Side-chain requirements of an antibody Fv directed at the toxin CcdB

The starting design was an antibody Fv of 231 residues, modelled with loops from both VH and VL resting against strands and adjoining loops of the bacterial toxin CcdB. Every structure and binding effect described here was computed rather than measured.

Target sequence: MQFTVYRSRGRNAAFPFVIDVTSDIIGEINRRIVIPLTPIERFSRIRPPERLNPILLLVDGKEYVLMTHETATVPVNALGTKFCDASAHRTLIKGALDFMLDGI

Starting design: VH: QVQLVQSGAEVKKPGASVKVSCKASGYTITDHGMNWMRQAPGQGLEWMGWIIPNEDETTYADKFQGRVTFTLDTSISTAYMELSRLRSDDTAVYYCARLSSSTISLDYWGQGTLVTVSS VL: DVVMTQSPLSLPVTLGQPASISCRSSQSLLAYSGKNLLHWYLQKPGQSPQLLIYLASNRASGVPDRFSGSGSGTDFTLKISRVEAEDVGVYYCMQTKKEPRTFGQGTKLEIK

A model of the two together, with the target as the first chain:
């Protein structure tokens, strides 16, 4: 479902989580559009523009950088288990996507 | 209207176990982590740990590791806390509380369940 | 563990007067995003705790504007501008930045 955070499948993934941004209206196709999440502790001292890579506070009390420029499609079976619902961050995530695509 | 309703008070002997239920309504229980706290008579609040629904993932505070188990039955929207090998100092009111995904605060609490452990 | 220290532990107040409660943490609660993962709860007599203030300074829904929270990092304050009879109870600060999540000892507010 849209704005669901999933664990990445595979060990030692650089992105422990991905967030599904695929509209629920699109229905069942076997691929999802996802944006990786990177723990803030792994982020370099100088980070990308705040509008492109906003910081999300998740249910574990930790902060993750939305790696909007790493948006990709993945097969549904490549998603791990659900970690949380992040629909509360909808405006922030949509703003980052809009910025990436339109510059505004 | 989010609501958490807990099971009734219990009296137990030392060495027994207790299982407290927390039934959620007004939201989808799998969308929020469920936290458990306790409060001994006249004392403050103590966090026991939490469970992430859909994950089978639990975190227990070290003090309770090995004695407490959190489980979830999503078919009836109910969380459970089981505490084993009870001692007299486990006498407390036990609370469930929902974690807000946006603020990471405990925004809704159950009414509490008194567990009395006495010989 | 993050230790939360409240003061005072007992707070007798004359009705209509202001009240102030301090909470100090042993570690910074300031997240990278600028948010402080510190919350305030009120436990009225015979009731479960209820959320008053989240993220240091935001009032929860239905909380009167006489309640305000402030502070950042390690030092936080809850203020009540004019204490009413319904404000009686025990106030707790809680941090959610680190596991285990921890509470202050509580501040019992009473009317003189």
């Amino acid at each position: 479902m849209q704005f669901t955070v999933y664990r990445s499948r595979g060990r030692n993934a650089a992105f422990p989580f991905v967030i599904d941004v695929t509209s629920d209206i699109i229905g069942e196709i076997n691929r999802r559009i996802v944006i990786p999440l990177t723990p803030i502790e792994r982020f370099s001292r100088i980070r990308p523009p705040e509008r492109l890579n906003p910081i999300l506070l998740l249910v574990d009390g930790k902060e993750y950088v939305l790696m909007t420029h790493e948006t990709a499609t993945v097969p549904v079976n490549a998603l791990g288990t659900k970690f949380c619902d992040a629909s509360a961050h909808r405006t922030l995530i949509k703003g980052a996507l809009d910025f990436m695509l339109d510059g505004i | 209207q989010v609501q958490l309703v807990q099971s009734g008070a219990e009296v137990k002997k030392p060495g027994a176990s207790v299982k407290v239920s927390c039934k959620a309504s007004g939201y989808t229980i799998t969308d929020h982590g469920m936290n458990w706290m306790r409060q001994a008579p006249g004392q403050g609040l103590e966090w026991m740990g939490w469970i992430i629904p859909n994950e089978d993932e639990t975190t227990y505070a070290d003090k309770f590791q090995g004695r407490v188990t959190f489980t979830l039955d999503t078919s009836i929207s109910t969380a459970y806390m089981e505490l084993s090998r009870l001692r007299s100092d486990d006498t407390a009111v036990y609370y469930c509380a929902r974690l807000s995904s946006s603020t990471i605060s405990l925004d809704y609490w159950g009414q509490g369940t008194l567990v009395t452990v006495s010989s | 563990d993050v230790v939360m220290t409240q003061s005072p532990l007992s707070l007798p107040v004359t009705l209509g007067q202001p009240a102030s409660i301090s909470c100090r943490s042993s570690q910074s609660l300031l997240a990278y995003s600028g948010k402080n993962l510190l919350h305030w709860y009120l436990q009225k007599p015979g009731q479960s705790p209820q959320l008053l203030i989240y993220l240091a300074s935001n009032r929860a829904s239905g909380v009167p504007d006489r309640f305000s929270g402030s502070g950042s990092g390690t030092d936080f304050t809850l203020k009540i501008s004019r204490v009413e009879a319904e404000d009686v109870g025990v106030y707790y600060c809680m941090q959610t930045k680190k596991e285990p999540r921890t509470f202050g000892q509580g501040t019992k507010l009473e009317i003189k």

Residues are numbered sequentially along each chain, not by an antibody scheme. At the outset, VH Trp50, Leu99 and Ile104 gathered around CcdB Val59, while VH Ile104 and VL Leu37 covered CcdB Leu57. Polar contacts accompanied this hydrophobic patch. VH Asp31 and Glu57 formed salt bridges with CcdB Lys82 and Arg7, respectively, VH Glu55 hydrogen-bonded to CcdB Thr81, and the first VL binding loop, CDR-L1, held CcdB Glu63. Each design was made from the best design so far and compared with it.

1. When VL R101Y was introduced into the starting design, predicted binding was weakened. The arginine, in CDR-L3, had hydrogen-bonded to the backbone of CcdB Val59. With tyrosine there, the complex could not be modelled reliably, so a poorer fit of the rigid ring remained only a possible explanation. The edit was dropped.

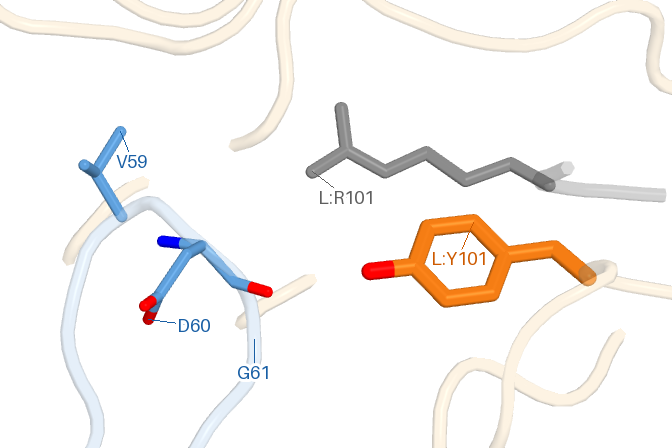
VL R101Y, with the old side chain in gray, the new one in orange, and CcdB Val59, Asp60 and Gly61 in blue. Throughout, dashed lines are the polar contacts of just the one model drawn; only those that persist from model to model count as bonds in the text.

2. VH D31L, VH S101R and VL S33R together seemed to disfavor complex formation in the prediction. Previously, VH Asp31 had paired with CcdB Lys82, VL Ser33 had hydrogen-bonded to CcdB Glu63, and VH Ser101 had only grazed the target. No dependable arrangement emerged for the variant, leaving the loss of an acid indistinguishable from the addition of two bulky cations. The starting design was retained.

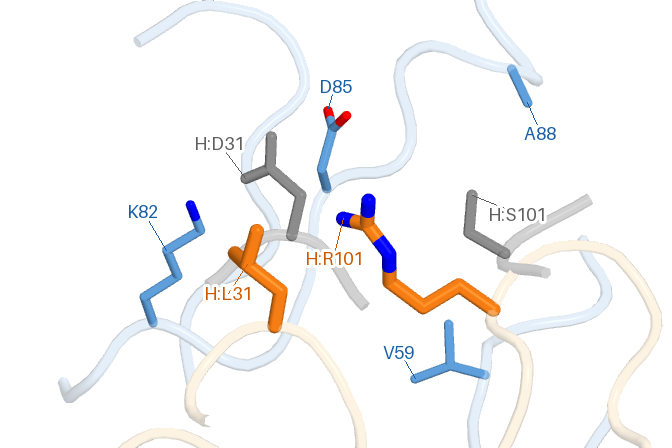
VH S101R and D31L beside CcdB Val59, Lys82, Asp85 and Ala88.

3. With VH E57D, the Fv was predicted to bind better. In CDR-H2, the glutamate had both lain against CcdB Arg7 and formed a salt bridge with it, whereas aspartate kept only the bridge. Elsewhere, VL Leu37 gained contact with CcdB Gly61. The shorter acid may have let the Fv settle differently while preserving the charge pair. The edit was carried forward.

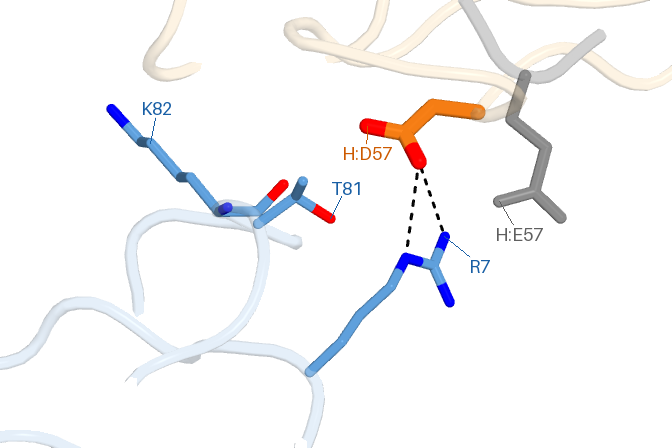
VH E57D with CcdB Arg7, Thr81 and Lys82.

4. Introduced into this binder, VH P53N was a large improvement for predicted binding. The CDR-H2 proline had scarcely reached CcdB Lys82, but asparagine hydrogen-bonded to its backbone. VH Thr30 also came against that lysine, VH Asp56 met CcdB Arg7, and VH Asp31 formed a main-chain hydrogen bond with CcdB Asp85, although VL Arg101 lost its bond to CcdB Val59. Replacing a constrained residue that cannot donate hydrogen bonds plausibly helped both VH loops engage this stretch. The edit was kept.

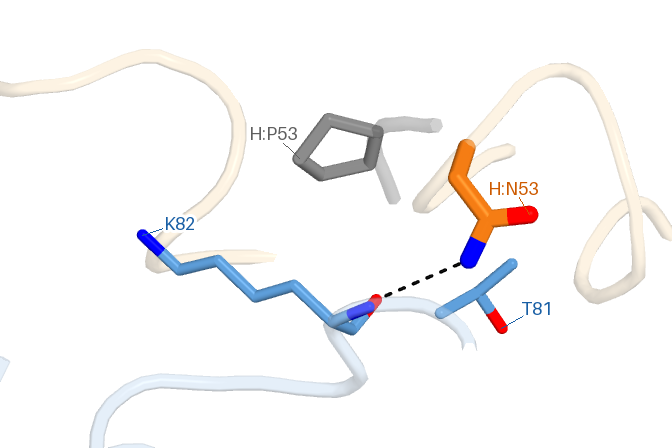
VH P53N next to CcdB Thr81 and Lys82.

5. The variant carrying VH I52F, D57Q and L99E was computed to bind far less tightly than the best design so far. Phenylalanine kept the contact with CcdB Phe83 and added Val59, glutamine reduced the salt bridge with CcdB Arg7 to a hydrogen bond, and glutamate replaced leucine against CcdB Val59. VH Thr30 also let go of CcdB Lys82. Placing a charge on a hydrophobic patch was probably costly, though no edit was isolated. None was retained.

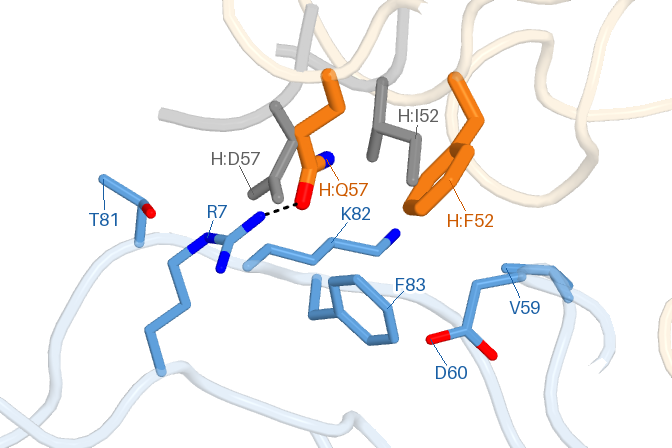
VH D57Q and I52F among CcdB Arg7, Val59, Asp60 and Phe83.

6. The combination of VH I52T, VH L99V and VL R101Y was expected to show weaker binding. The smaller threonine and valine barely reached CcdB Phe83 and Val59, where their predecessors had packed, and VH Trp50 also lost its hold on that valine. VL Tyr101 found a hydrogen bond to the backbone of CcdB Asp60, which apparently did not offset the thinner hydrophobic cover. Design 4 remained the best so far.

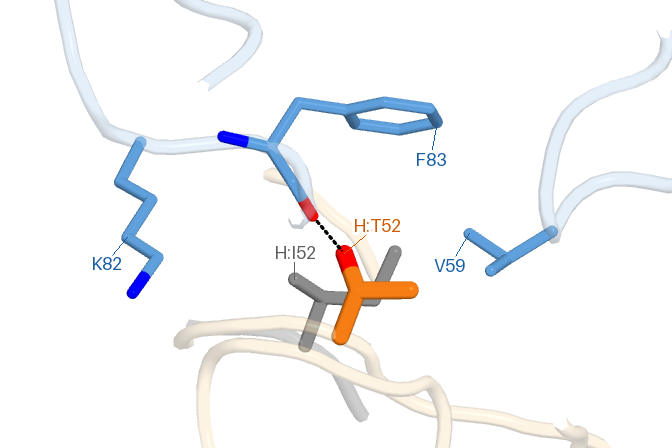
VH I52T near CcdB Val59, Lys82 and Phe83.

7. When VH T30A, D31R and D57F were introduced, modelled binding was weakened. Alanine gave up the threonine's hydrogen bond to CcdB Lys82, and arginine formed a salt bridge with CcdB Asp85 in place of the aspartate's bridge to Lys82. Phenylalanine spread over CcdB Arg7, Phe17, Thr81 and Phe83 but could not pair with the arginine's charge. The new contacts seemed a poor exchange for those with the two basic residues, and the edits were discarded.

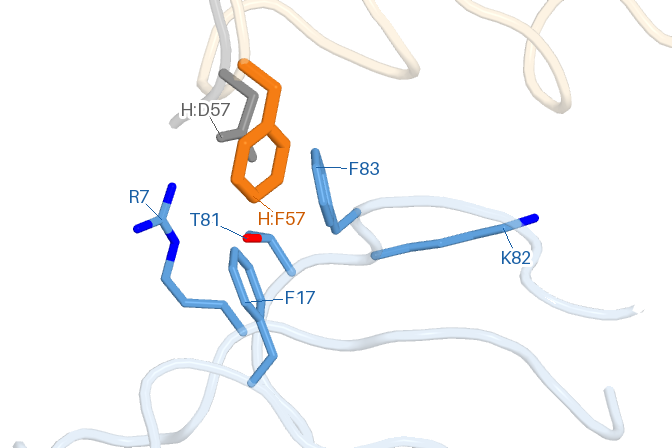
VH D57F with CcdB Arg7, Phe17, Thr81, Lys82 and Phe83.

8. Relative to the best design so far, VH W50I seemed to disfavor complex formation strongly in the model. The CDR-H2 tryptophan had lain across CcdB Val59 and Asp60, whereas isoleucine made no lasting contact. The contacts of VH Thr30 with CcdB Lys82 also disappeared. Hydrophobicity alone was apparently insufficient without the reach and breadth of the indole ring, and tryptophan stayed.

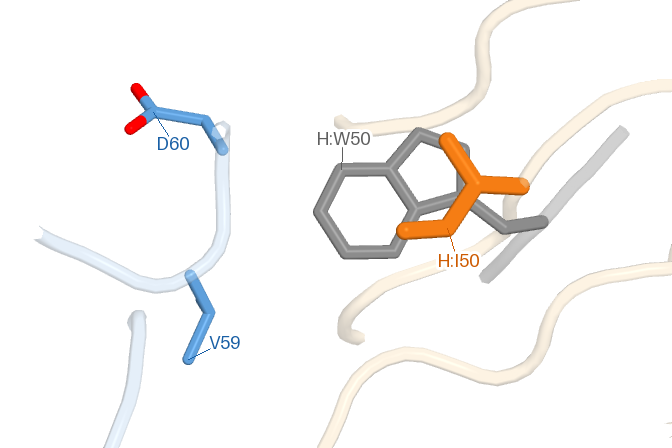
VH W50I beside CcdB Val59 and Asp60.

9. With VH N53P, L99I and I104G, the Fv was predicted to bind much worse. Proline rested on CcdB Phe83 but forfeited the hydrogen bond to the Lys82 backbone. In CDR-H3, Ile99 still met CcdB Val59, while Gly104 had no side chain to cover CcdB Leu57 and Val59. Reversing the gain of design 4 probably compounded this loss of packing, and the set was rejected.

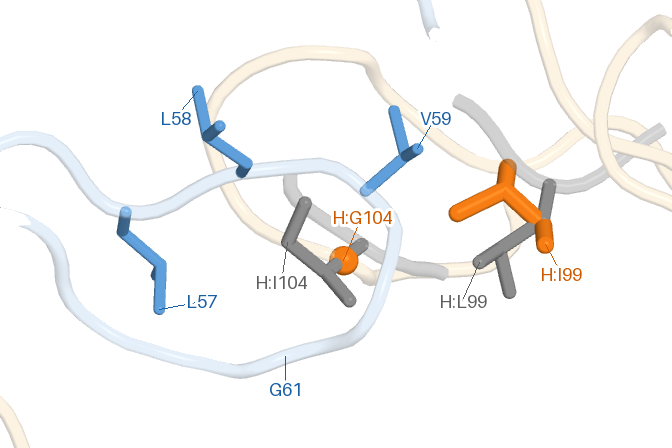
VH I104G and L99I with CcdB Leu57, Leu58, Val59 and Gly61.

10. Introduced into CDR-L1, VL A31K was a neutral change for predicted binding. Lysine lay against CcdB Glu63, as alanine had, and added a hydrogen bond to the backbone of CcdB Gly61. It formed no salt bridge, and the cost of ordering a long side chain may have cancelled the new bond. The edit was not adopted.

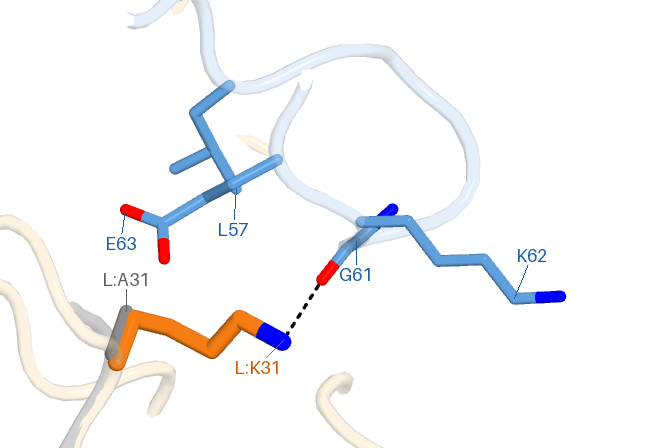
VL A31K near CcdB Leu57, Gly61, Lys62 and Glu63.

11. The VH D57N, L99S and I104A variant was computed to bind less tightly. Asparagine stayed against CcdB Phe83 but offered Arg7 a hydrogen bond instead of a salt bridge. Serine and alanine merely brushed the patch around CcdB Val59 that leucine and isoleucine had covered. Either the lost charge or the lost bulk could have been responsible, and design 4 was kept.

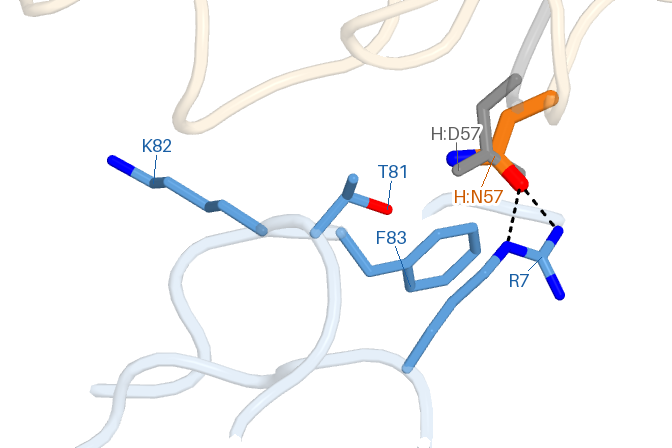
VH D57N beside CcdB Arg7, Thr81, Lys82 and Phe83.

12. The design with VH N54S, S102G and I104G was expected to show far weaker binding. It yielded no trustworthy placement on the target, so its contacts could not be read. Of the replaced residues, only VH Ile104 had been firmly engaged, which made its removal the likeliest cause, although two glycines might also have loosened CDR-H3. The edits were set aside.

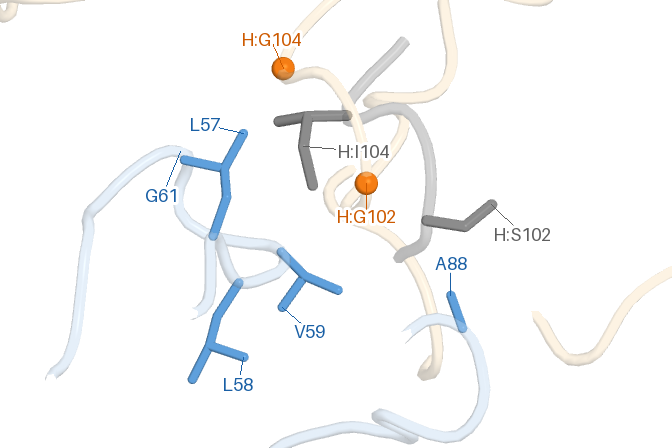
VH I104G and S102G with CcdB Leu57, Val59, Gly61 and Ala88.

13. When VH D31P was introduced into CDR-H1, predicted binding was weakened. Despite lying near the like charge of CcdB Asp85, the aspartate had made a main-chain hydrogen bond with it and a salt bridge with CcdB Lys82. Proline, which has neither a charge nor a backbone NH, simply rested on CcdB Cys84 and Asp85, and VH Thr30 disengaged from the lysine. These polar losses probably explained the result, and aspartate was retained.

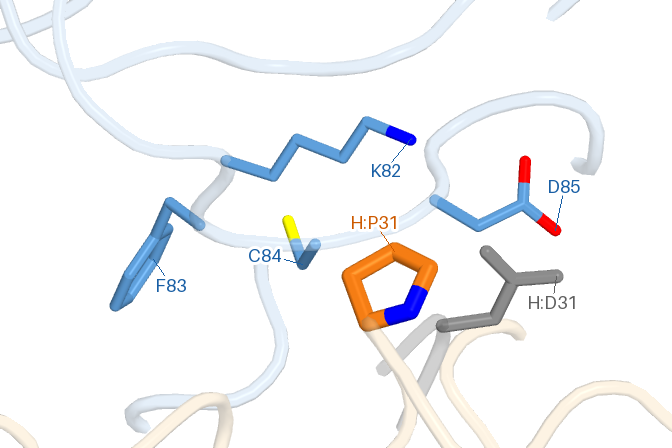
VH D31P alongside CcdB Lys82, Phe83, Cys84 and Asp85.

14. VH D31F appeared, by computation, to disfavor complex formation greatly. Phenylalanine kept contact with CcdB Asp85 but lost the main-chain bond and the bridge to CcdB Lys82, and VH Thr30 again came away. Together with the proline result, this suggested that nonpolar packing could not replace the small acid at this position. The edit was dropped.

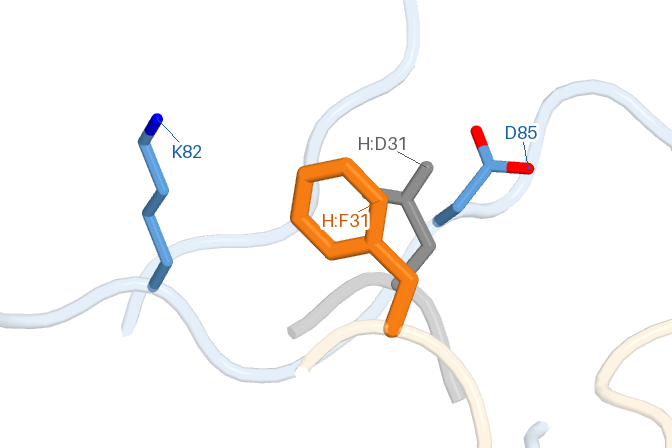
VH D31F with CcdB Lys82 and Asp85.

15. With VH I104G alone, the Fv was predicted to bind much worse. The isoleucine had spanned CcdB Leu57 and Val59, and without it no credible complex was obtained. This edit was thus sufficient for a large loss like those of designs 9 and 12, presumably through missing hydrophobic contact, greater loop flexibility or both. Isoleucine stayed.

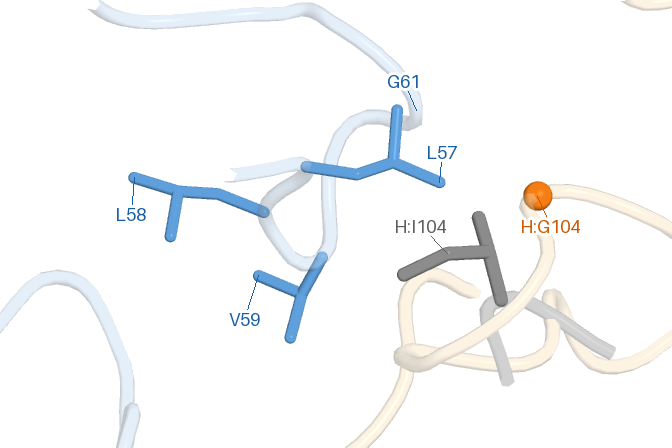
VH I104G near CcdB Leu57, Leu58, Val59 and Gly61.

16. Introduced together, VH H32Y, S102G and I104A were a large setback for modelled binding. Tyrosine and glycine made only glancing contacts, at positions that had scarcely been engaged before. Alanine still reached CcdB Leu57 but not Val59, from which VH Trp50 also withdrew. Uncovering that valine was a plausible cause, though the other edits could have contributed. None was carried forward.

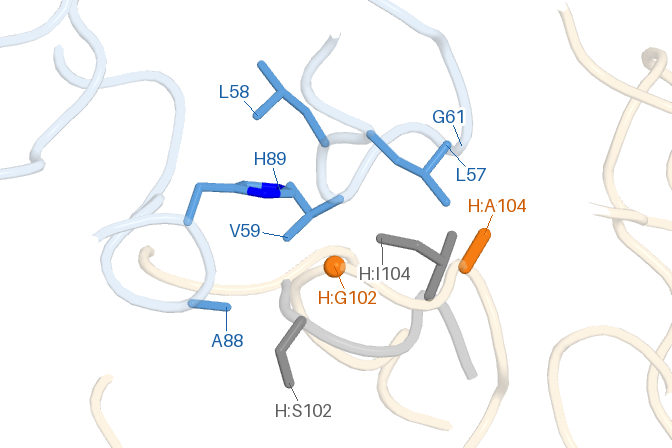
VH I104A and S102G among CcdB Leu57, Val59, Ala88 and His89.

17. The variant with VH T30D, VH L99I and VL A31T was computed to bind more tightly than the best design so far. VH Asp30 turned a hydrogen bond with CcdB Lys82 into a salt bridge, and VL Thr31 added a hydrogen bond to CcdB Glu63 while still resting against it. VH Ile99 only skimmed CcdB Val59, but VL Arg101 regained its bond to that residue's backbone. The polar gains may have outweighed the lighter packing, although no single edit could be credited. All three were kept.

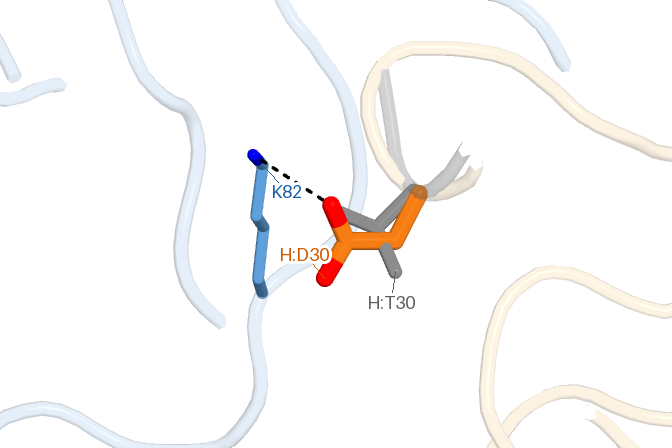
VH T30D beside CcdB Lys82.

Design 17 was the best overall, carrying VH T30D, P53N, E57D and L99I with VL A31T. It was predicted to bind far better than the starting design, and its interface was modelled with confidence.

Final design: VH: QVQLVQSGAEVKKPGASVKVSCKASGYTIDDHGMNWMRQAPGQGLEWMGWIINNEDDTTYADKFQGRVTFTLDTSISTAYMELSRLRSDDTAVYYCARISSSTISLDYWGQGTLVTVSS VL: DVVMTQSPLSLPVTLGQPASISCRSSQSLLTYSGKNLLHWYLQKPGQSPQLLIYLASNRASGVPDRFSGSGSGTDFTLKISRVEAEDVGVYYCMQTKKEPRTFGQGTKLEIK

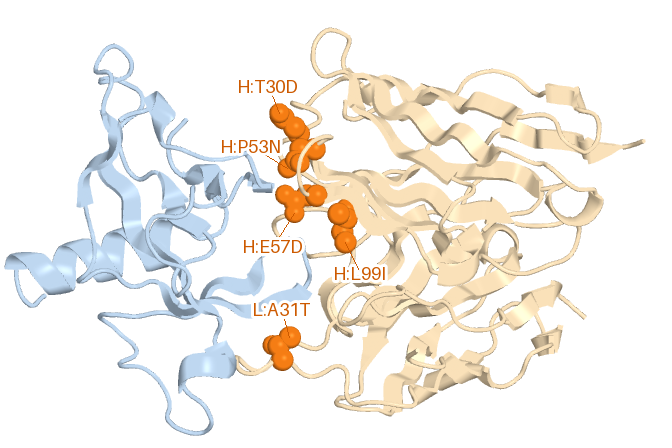
The whole final complex, with CcdB in pale blue, the Fv in pale orange and side chains that differ from the start as orange spheres.

Overall, the predictions favored substantial hydrophobic cover for CcdB Leu57 and Val59, supplied chiefly by VH Trp50 and Ile104, with VL Leu37 alongside and leucine or isoleucine at VH position 99. Around this patch they favored short acids facing basic residues, namely VH Asp30 and Asp31 at CcdB Lys82 and VH Asp57 at CcdB Arg7. VH Asn53 and VL Arg101 suited the target's backbone, and VL Thr31 and Ser33 offered small polar side chains to CcdB Glu63, although the evidence for these last two and for VH Asp30 came only from combined edits. The predictions disfavored shrinking VH position 50 or 104, nonpolar residues at VH position 31, proline at VH position 53 and tyrosine at VL position 101, as well as every combination that removed the acid facing CcdB Arg7.